# Substitutions in a minibinder against phosphopantetheine adenylyltransferase

The target is phosphopantetheine adenylyltransferase from *Ligilactobacillus apodemi*, an enzyme of coenzyme A biosynthesis. The site combines helical surface with nearby loops and strands.

Target sequence: MKAIFPGSFDPITNGHLDVIKRSAQLFEHVYVVILTNTAKKPLFSAEKRQMLVEDAIKDLSNVTVLLKEADLTVNVANQLGAQVIIRALRNAQDFEFEKNIAEMNKNLAPQIETMLLVTDPKYSFVSSSLVKEVARFKGDVSQLVSPLVLAELKKANKA

Starting binder, 65 residues in three helices: QNEFDFLDDEQEDYLQELYYIYKAVGGTDKGEEAMKLAMPGLAKFFGISEEEFEKLFAEFIASLQ

The predicted pose of the binder on its target:
Amino acid sequence: MKAIFPGSFDPITNGHLDVIKRSAQLFEHVYVVILTNTAKKPLFSAEKRQMLVEDAIKDLSNVTVLLKEADLTVNVANQLGAQVIIRALRNAQDFEFEKNIAEMNKNLAPQIETMLLVTDPKYSFVSSSLVKEVARFKGDVSQLVSPLVLAELKKANKA
Amino acid sequence: QNEFDFLDDEQEDYLQELYYIYKAVGGTDKGEEAMKLAMPGLAKFFGISEEEFEKLFAEFIASLQ
């Protein structure tokens, strides 16, 4: 059984990596899908985000990183022959949104399941936005991201 | 600048995902009913009223068209 884990990954955090690692233990293959052409302006280019994710998952043999233009999530899963959409829950507020999205996706593609993974409590407050904001003000995010992501955040804030 | 700069990455990602669902189900009775049933949970995630969320999402949809 194959799964997708979609997101912007701008950048990938240790919270994302925890979910990817745990999913890789459960599925034959996991596709980490970086969505492009979204409404927001990313900090990192699509190619940079792909490189950062690939570095973070380099020791996982059953994980592939892909760039995909934003689309209906169940269409992306179908294109990849995946039966499961992986989503992370950091808190109860995430559940409120993710539950409703999962129900709507089930109606759109009954053969595709959504698996909701509860994040490790140490990452419950971690997001790409938090990481970028703390780093922008020269805060220490070294425990929240990979060493390569840390270096790239420092480069982005040098200007 | 993006008029949605006050949203964090996860909030914008969720609006983007909801937008594609909206496009897929828009104009069907069943799809519109599903959207209405989802509204309380969607608004709760953003910490705003259902009326405020409906406005936010309508503005987000307009920004992509």
């Amino acid at each position: 059984m194959k799964a997708i884990f979609p997101g912007s990954f701008d950048p990938i955090t240790n919270g994302h990596l925890d979910v990817i690692k745990r999913s890789a233990q459960l599925f034959e293959h996991v596709y980490v899908v970086i969505l492009t052409n979204t409404a927001k302006k990313p900090l990192f280019s699509a190619e940079k985000r792909q490189m950062l994710v690939e570095d973070a998952i380099k020791d996982l043999s059953n994980v592939t990183v892909l760039l995909k233009e934003a689309d209906l999530t169940v269409n992306v899963a179908n294109q990849l022959g995946a039966q499961v959409i992986i989503r992370a829950l950091r808190n109860a507020q995430d559940f409120e949104f993710e539950k409703n999205i999962a129900e709507m996706n089930k109606n759109l593609a009954p053969q595709i399941e959504t698996m909701l993974l509860v994040t490790d409590p140490k990452y419950s407050f971690v997001s790409s936005s938090l990481v970028k904001e703390v780093a922008r003000f020269k805060g220490d995010v070294s425990q929240l991201v990979s060493p390569l992501v840390l270096a790239e955040l420092k480069k982005a804030n040098k200007a | 600048q993006n008029e949605f700069d006050f949203l964090d990455d996860e909030q914008e990602d969720y609006l983007q995902e909801l937008y594609y669902i909206y496009k897929a189900v828009g104009g069907t009775d069943k799809g519109e009913e599903a959207m209405k049933l989802a509204m309380p949970g969607l608004a709760k995630f953003f910490g705003i009223s259902e009326e405020e969320f409906e406005k936010l999402f309508a503005e987000f949809i307009a920004s992509l068209q």

On the target, the site includes nonpolar side chains (Leu72, Phe97, Ile101, Met104, Leu108), charged ones (Lys40, Arg87, Asp94, Glu98, Lys132) and loops around Ser8, Ala39 and Ser129. All binding outcomes are judged from predicted structures, so neither structures nor outcomes are measured. Substitutions are always in the binder, and each mutant is compared with the reference, the best design up to that point.

## A38P/F45H

A38P/F45H ranks worse than the starting design. In binder helix 2, Phe45 lies against target Gln93, Asp94 and Phe97, whereas histidine keeps only Gln93, hydrogen bonding to its backbone. Binder Pro38 adds target Met104, but proline can strain a helix, so either substitution could be responsible.

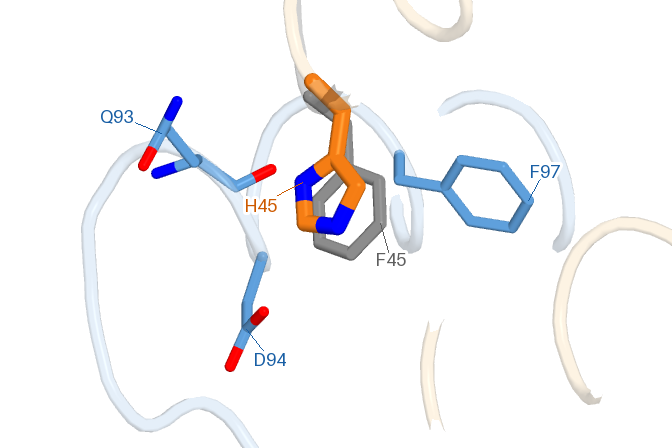
F45H near target Gln93, Asp94 and Phe97, with the old side chain gray, the new one orange and target residues blue. Only one of the repeated predictions is pictured each time, with dashes for its possible hydrogen bonds; the text goes by what most predictions agree on, which may be fewer bonds.

## E10L/Q16K

The predicted effect of E10L/Q16K is negative. In binder helix 1, Leu10 gives up the glutamate's contact with target Ser127 and only grazes Arg90 and Asp94, polar partners that probably suit it poorly. Binder Lys16 trades target Thr38 and Ala39 for a hydrogen bond to the Asn37 backbone.

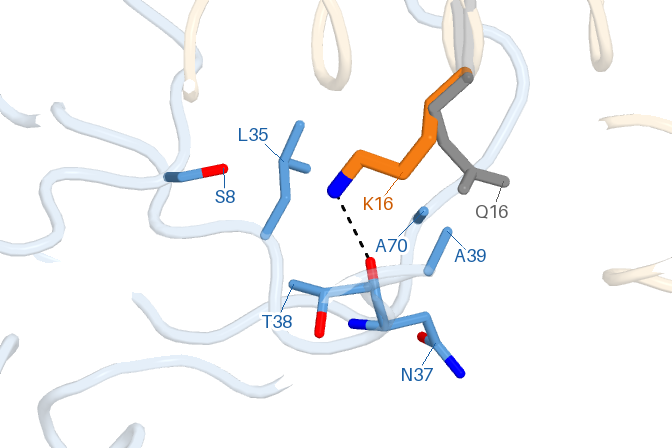
Q16K beside target Asn37, Thr38 and Ala39.

## Y20R/L42V/F46M

Y20R/L42V/F46M ranks far worse, and the binder cannot be placed reliably. In the reference, binder Tyr20 covers target Ala70, Asp71 and Leu72, while binder Leu42 and Phe46 meet target Phe97. Disturbing both patches at once may explain the result, but the new contacts are unknown.

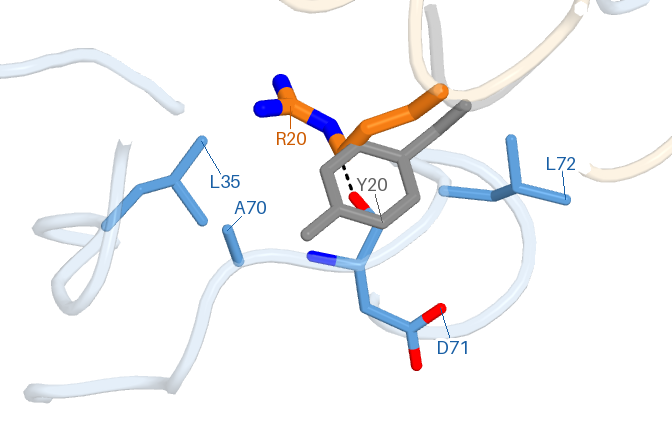
Y20R with target Leu35, Ala70, Asp71 and Leu72.

## I21Y/K44H/F45Y

Predicted affinity is lower for I21Y/K44H/F45Y. Binder Ile21 fits among target Leu72, Ile101, Met104 and Leu108; tyrosine reaches only the last two, perhaps because its ring is the wrong shape. Binder His44 lacks the lysine's salt bridge to target Glu96, and binder Tyr45 loses target Asp94.

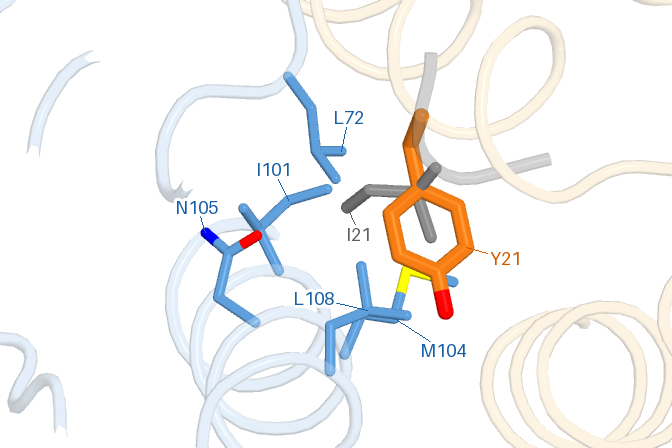
I21Y among target Leu72, Ile101, Met104 and Leu108.

## D9N/Q16F/L64D

D9N/Q16F/L64D gives a predicted loss. Binder Asp9 forms salt bridges with target Lys40 and Lys132, while neutral asparagine retains only a hydrogen bond to Ser129. This plausibly outweighs relieving repulsion from target Asp10. Binder Phe16 also cannot hydrogen bond to the target Ala39 backbone, and binder Asp64 leaves Ala39 altogether.

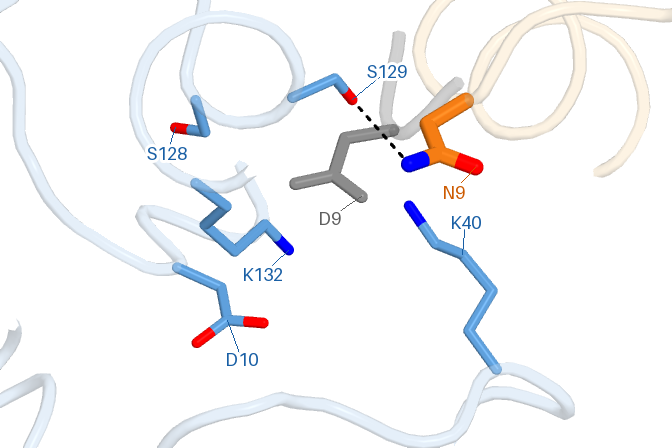
D9N near target Asp10, Lys40, Ser129 and Lys132.

## D13E/Y14R

D13E/Y14R ranks better. Binder Glu13, one methylene longer than aspartate, gives up a salt bridge to target Lys40 but lies against Gly7 and Ser8, adding a hydrogen bond to the Ser8 backbone. Binder Arg14 keeps the tyrosine's contact with target Phe97 and forms salt bridges with Asp94 and Glu98, despite nearby Arg87 and Arg90. Longer reach and complementary charge may both contribute. This mutant becomes the reference.

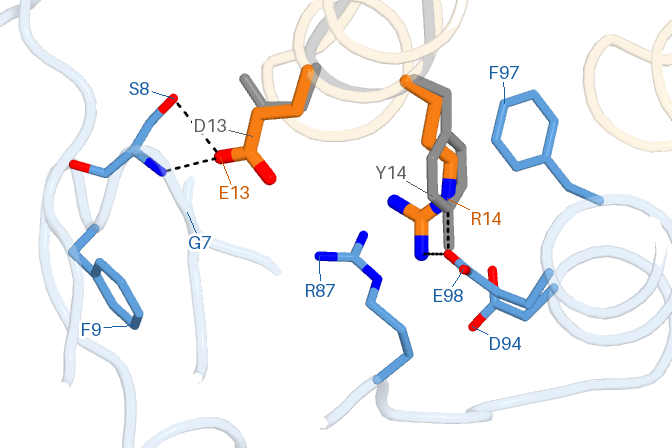
D13E and Y14R with target Gly7, Ser8, Asp94, Phe97 and Glu98.

## T28R/G41A/F45I

With T28R/G41A/F45I, the predicted loss is large. Binder Ile45 keeps target Gln93 and Phe97 but loses Asp94, and binder Lys44 no longer rests on target Glu96. Binder position 28 has no stable target contact before or after, and position 41 remains marginal, so the contacts do not explain the size of the drop.

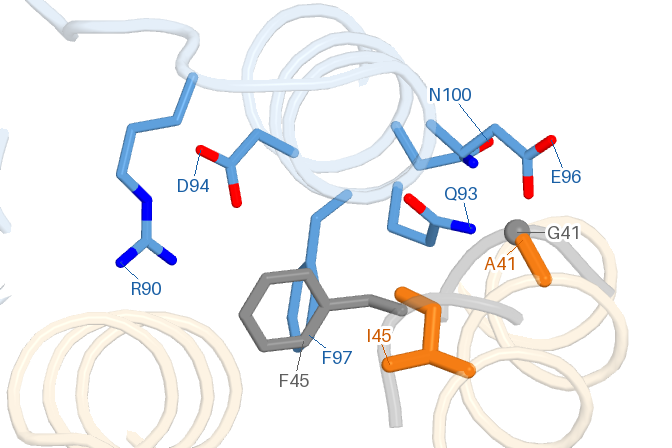
F45I and G41A near target Gln93, Asp94, Glu96 and Phe97.

## D8S/F45I

D8S/F45I ranks worse. Binder loop residue 8 only brushes target Lys40 and Ser129 in either form. Binder Ile45 now meets target Glu96 and Phe97 and loses Gln93 and Asp94, suggesting that a branched side chain covers this helix less well than a flat ring.

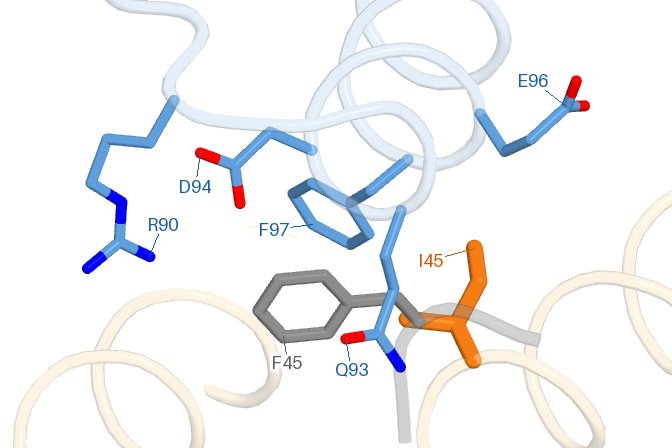
F45I beside target Gln93, Asp94, Glu96 and Phe97.

## Q16L/I21A

For Q16L/I21A, predicted affinity is much lower. Binder Ala21 keeps target Met104 but loses Leu72, Ile101 and Leu108, probably leaving the nonpolar patch underfilled. Binder Leu16 also forfeits the glutamine's hydrogen bonds to the backbone of target Asn37 and Ala39.

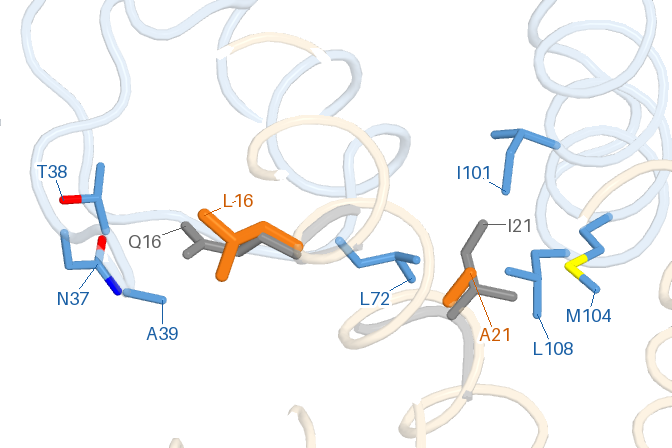
Q16L and I21A with target Asn37, Ala39, Leu72, Ile101, Met104 and Leu108.

## N2S/L37M

N2S/L37M ranks about level with the reference. Binder Ser2 loses the asparagine's hydrogen bond to the target Ala39 backbone, and binder residue 37 stays at the fringe of target Asn100. The bond from the binder's N-terminal loop appears dispensable.

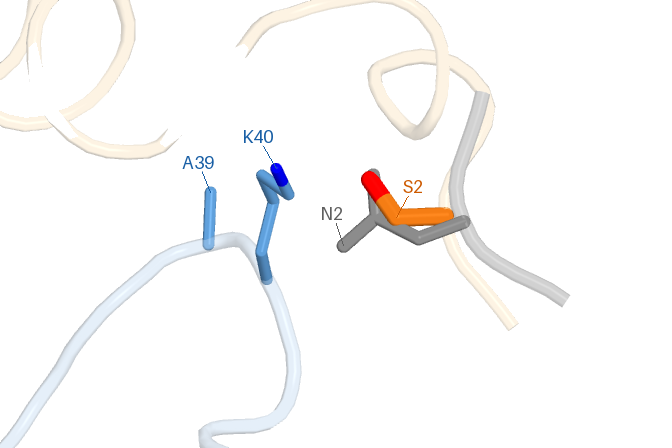
N2S near target Ala39 and Lys40.

## N2S/V25M

The predicted effect of N2S/V25M is neutral. Binder Ser2 again lacks the bond to target Ala39. At binder position 25 in helix 1, methionine adds target Met104 to the valine's contact with Leu108, without a net benefit here. The D13E/Y14R design remains the reference.

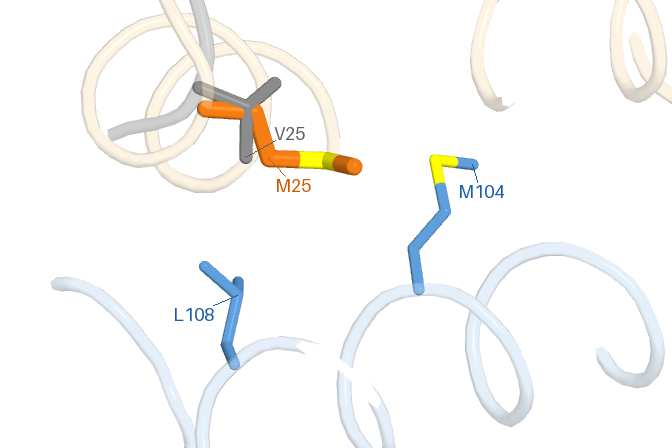
V25M beside target Met104 and Leu108.

## R14Y/A34F

R14Y/A34F brings a predicted loss. Restoring binder Tyr14 replaces salt bridges to target Asp94 and Glu98 with a hydrogen bond and packing at Glu98, consistent with a preference for positive charge. However, binder Phe34 newly presses on target Asn100 and Met104, and binder Ile21 and Ala24 lose target Leu108, so the bulky ring may share the cost.

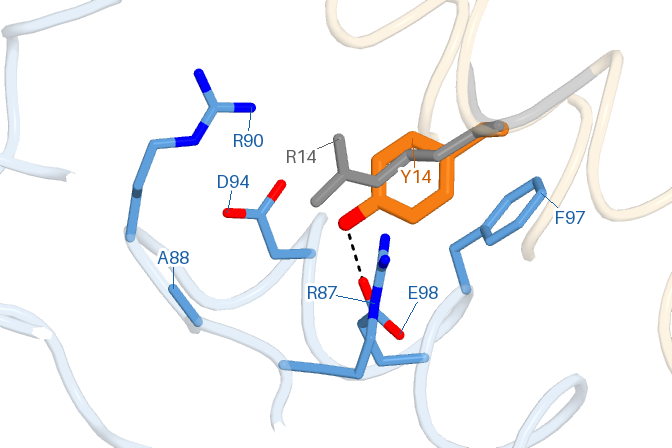
R14Y with target Arg87, Arg90, Asp94, Phe97 and Glu98.

## Y20R/A24F

Y20R/A24F ranks far worse. Binder Arg20 stays on target Ala70 and Asp71, moving its hydrogen bond to the Asp71 backbone, but loses Leu72. Binder Phe24 reaches the same target Leu72 and Leu108 as alanine did. Its bulk may displace helix 1, since binder Leu7 and Glu12 lose hydrogen bonds to the target Ala39–Lys40 loop.

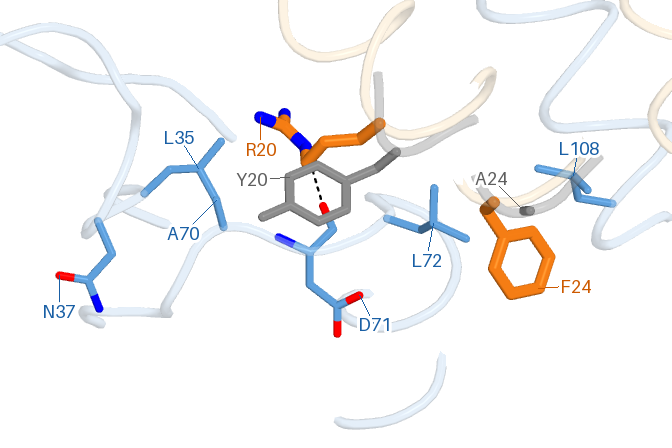
Y20R and A24F near target Ala70, Asp71, Leu72 and Leu108.

## E10W/Y20S

The predicted effect of E10W/Y20S is negative. Binder Trp10 abandons target Ser127 and the Ser128 backbone for Ala88, Arg90 and Asp94, and binder Arg14 loses its salt bridge to that aspartate. Small binder Ser20 retains target Leu72 but no longer spans Ala70 and Asp71.

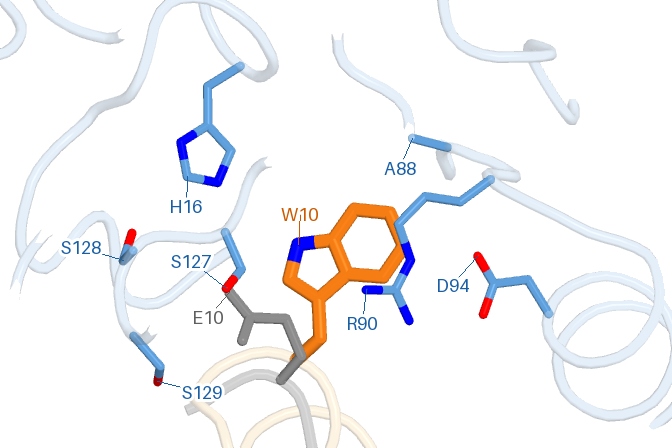
E10W among target Ala88, Arg90, Asp94, Ser127 and Ser128.

## E13D/L37M

Predicted affinity falls with E13D/L37M. Binder Asp13 keeps one hydrogen bond to target Ser8 but loses the backbone bond and the packing on Gly7 and Ser8. Binder Met37 remains peripheral and appeared in a neutral mutant earlier, so the shorter acid is the likely cause.

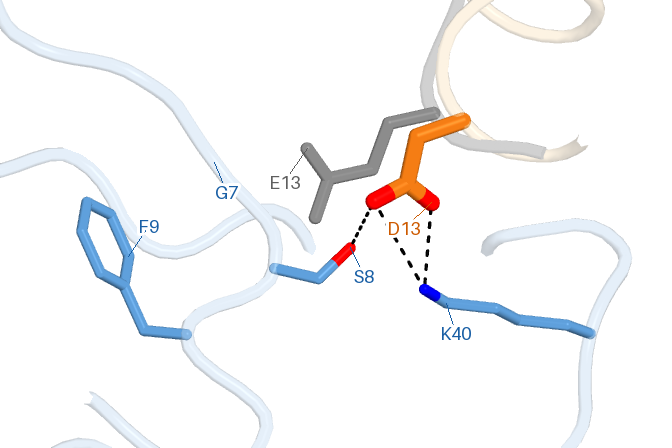
E13D beside target Gly7, Ser8, Phe9 and Lys40.

## D8S/Y20F/I21N

D8S/Y20F/I21N produces a large predicted loss. Binder Asn21 puts a polar amide into the nonpolar patch and loses target Ile101 and Leu108. Binder Phe20 preserves the tyrosine's packing but lacks the hydroxyl to bond with the target Ala70 backbone. Binder Ser8 stays marginal, and the individual costs are unresolved.

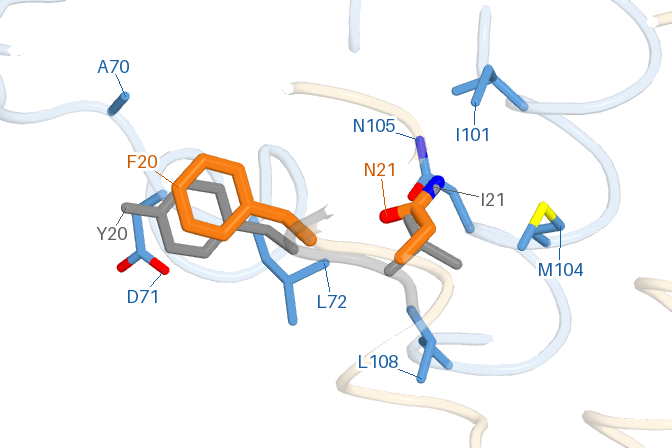
Y20F and I21N with target Ala70, Leu72, Ile101, Met104 and Leu108.

## E13S/A34I/F45L

E13S/A34I/F45L ranks far worse. Binder Ser13, apparently too short, loses all steady contact with target Gly7 and Ser8, and binder Glu10 leaves target Ser127 and Ser128. Binder Leu45 drops target Asp94, while binder Ile34 only skims target Met104 and Asn107.

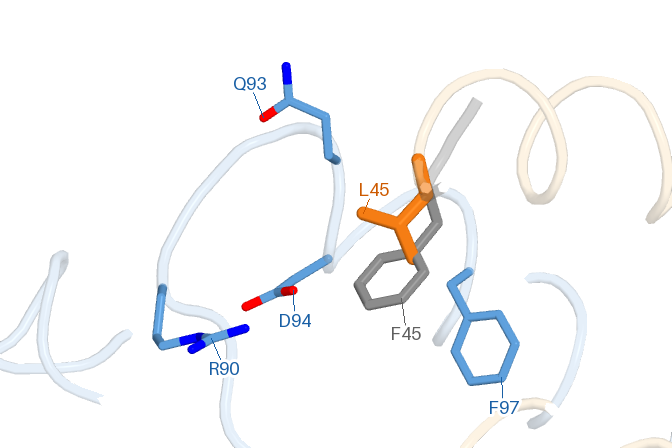
F45L near target Gln93, Asp94 and Phe97.

## V25M/A34M/F60Y

V25M/A34M/F60Y gives a predicted gain. Binder Met25 spans target Met104 and Leu108, and binder Met34 in helix 2 rests on target Met104 and Asn107, where alanine made little contact. Flexible nonpolar chains may adapt well to this surface. In binder helix 3, Tyr60 largely gives up the phenylalanine's contact with target Ala39. V25M brought no gain alongside N2S, which points toward A34M, but the substitutions are not separated. All three are kept.

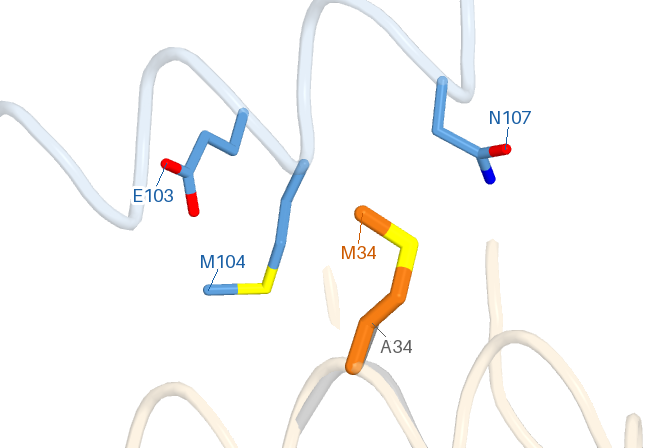
A34M beside target Glu103, Met104 and Asn107.

## Final design

The best design carries D13E/Y14R/V25M/A34M/F60Y. It ranks far better than the start, and its interface is predicted with confidence.

Final sequence: QNEFDFLDDEQEERLQELYYIYKAMGGTDKGEEMMKLAMPGLAKFFGISEEEFEKLFAEYIASLQ

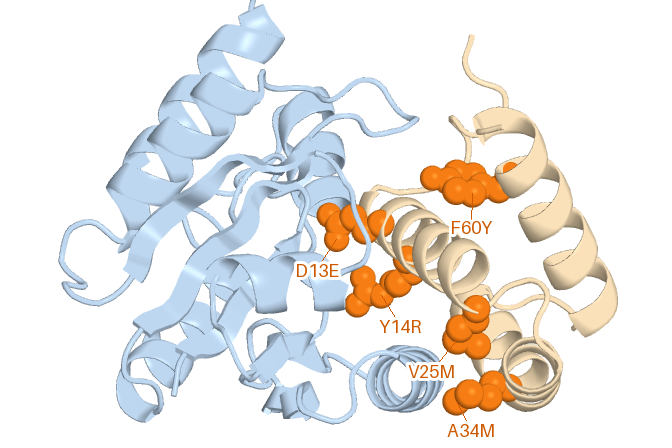
The final complex, with the target pale blue, the binder pale orange and side chains that differ from the start as orange spheres.

## What the target wants from a binder

Along binder helix 1, the predictions favor matched polar groups: Asp9 for target Lys40 and Lys132, Glu10 for target Ser127 and Ser128, a long acid at 13 for target Gly7 and Ser8, and Arg14 for target Asp94 and Glu98. Binder Gln16 and Tyr20 supply hydrogen bonds to target loop backbone, and binder Glu17, never varied, pairs with target Arg87.

On the nonpolar face, they favor binder Ile21 among target Leu72, Ile101, Met104 and Leu108, with a small residue at 24 and methionines at 25 and 34. Binder Leu42, Phe45 and Phe46 cover target Phe97.

The predictions disfavor shortening binder Glu13, neutralizing Asp9, placing nonpolar residues at 10 or 16, and replacing Tyr20, Ile21 or Phe45, whereas positions 2 and 37 appear tolerant. Most of these preferences are inferred from combined substitutions.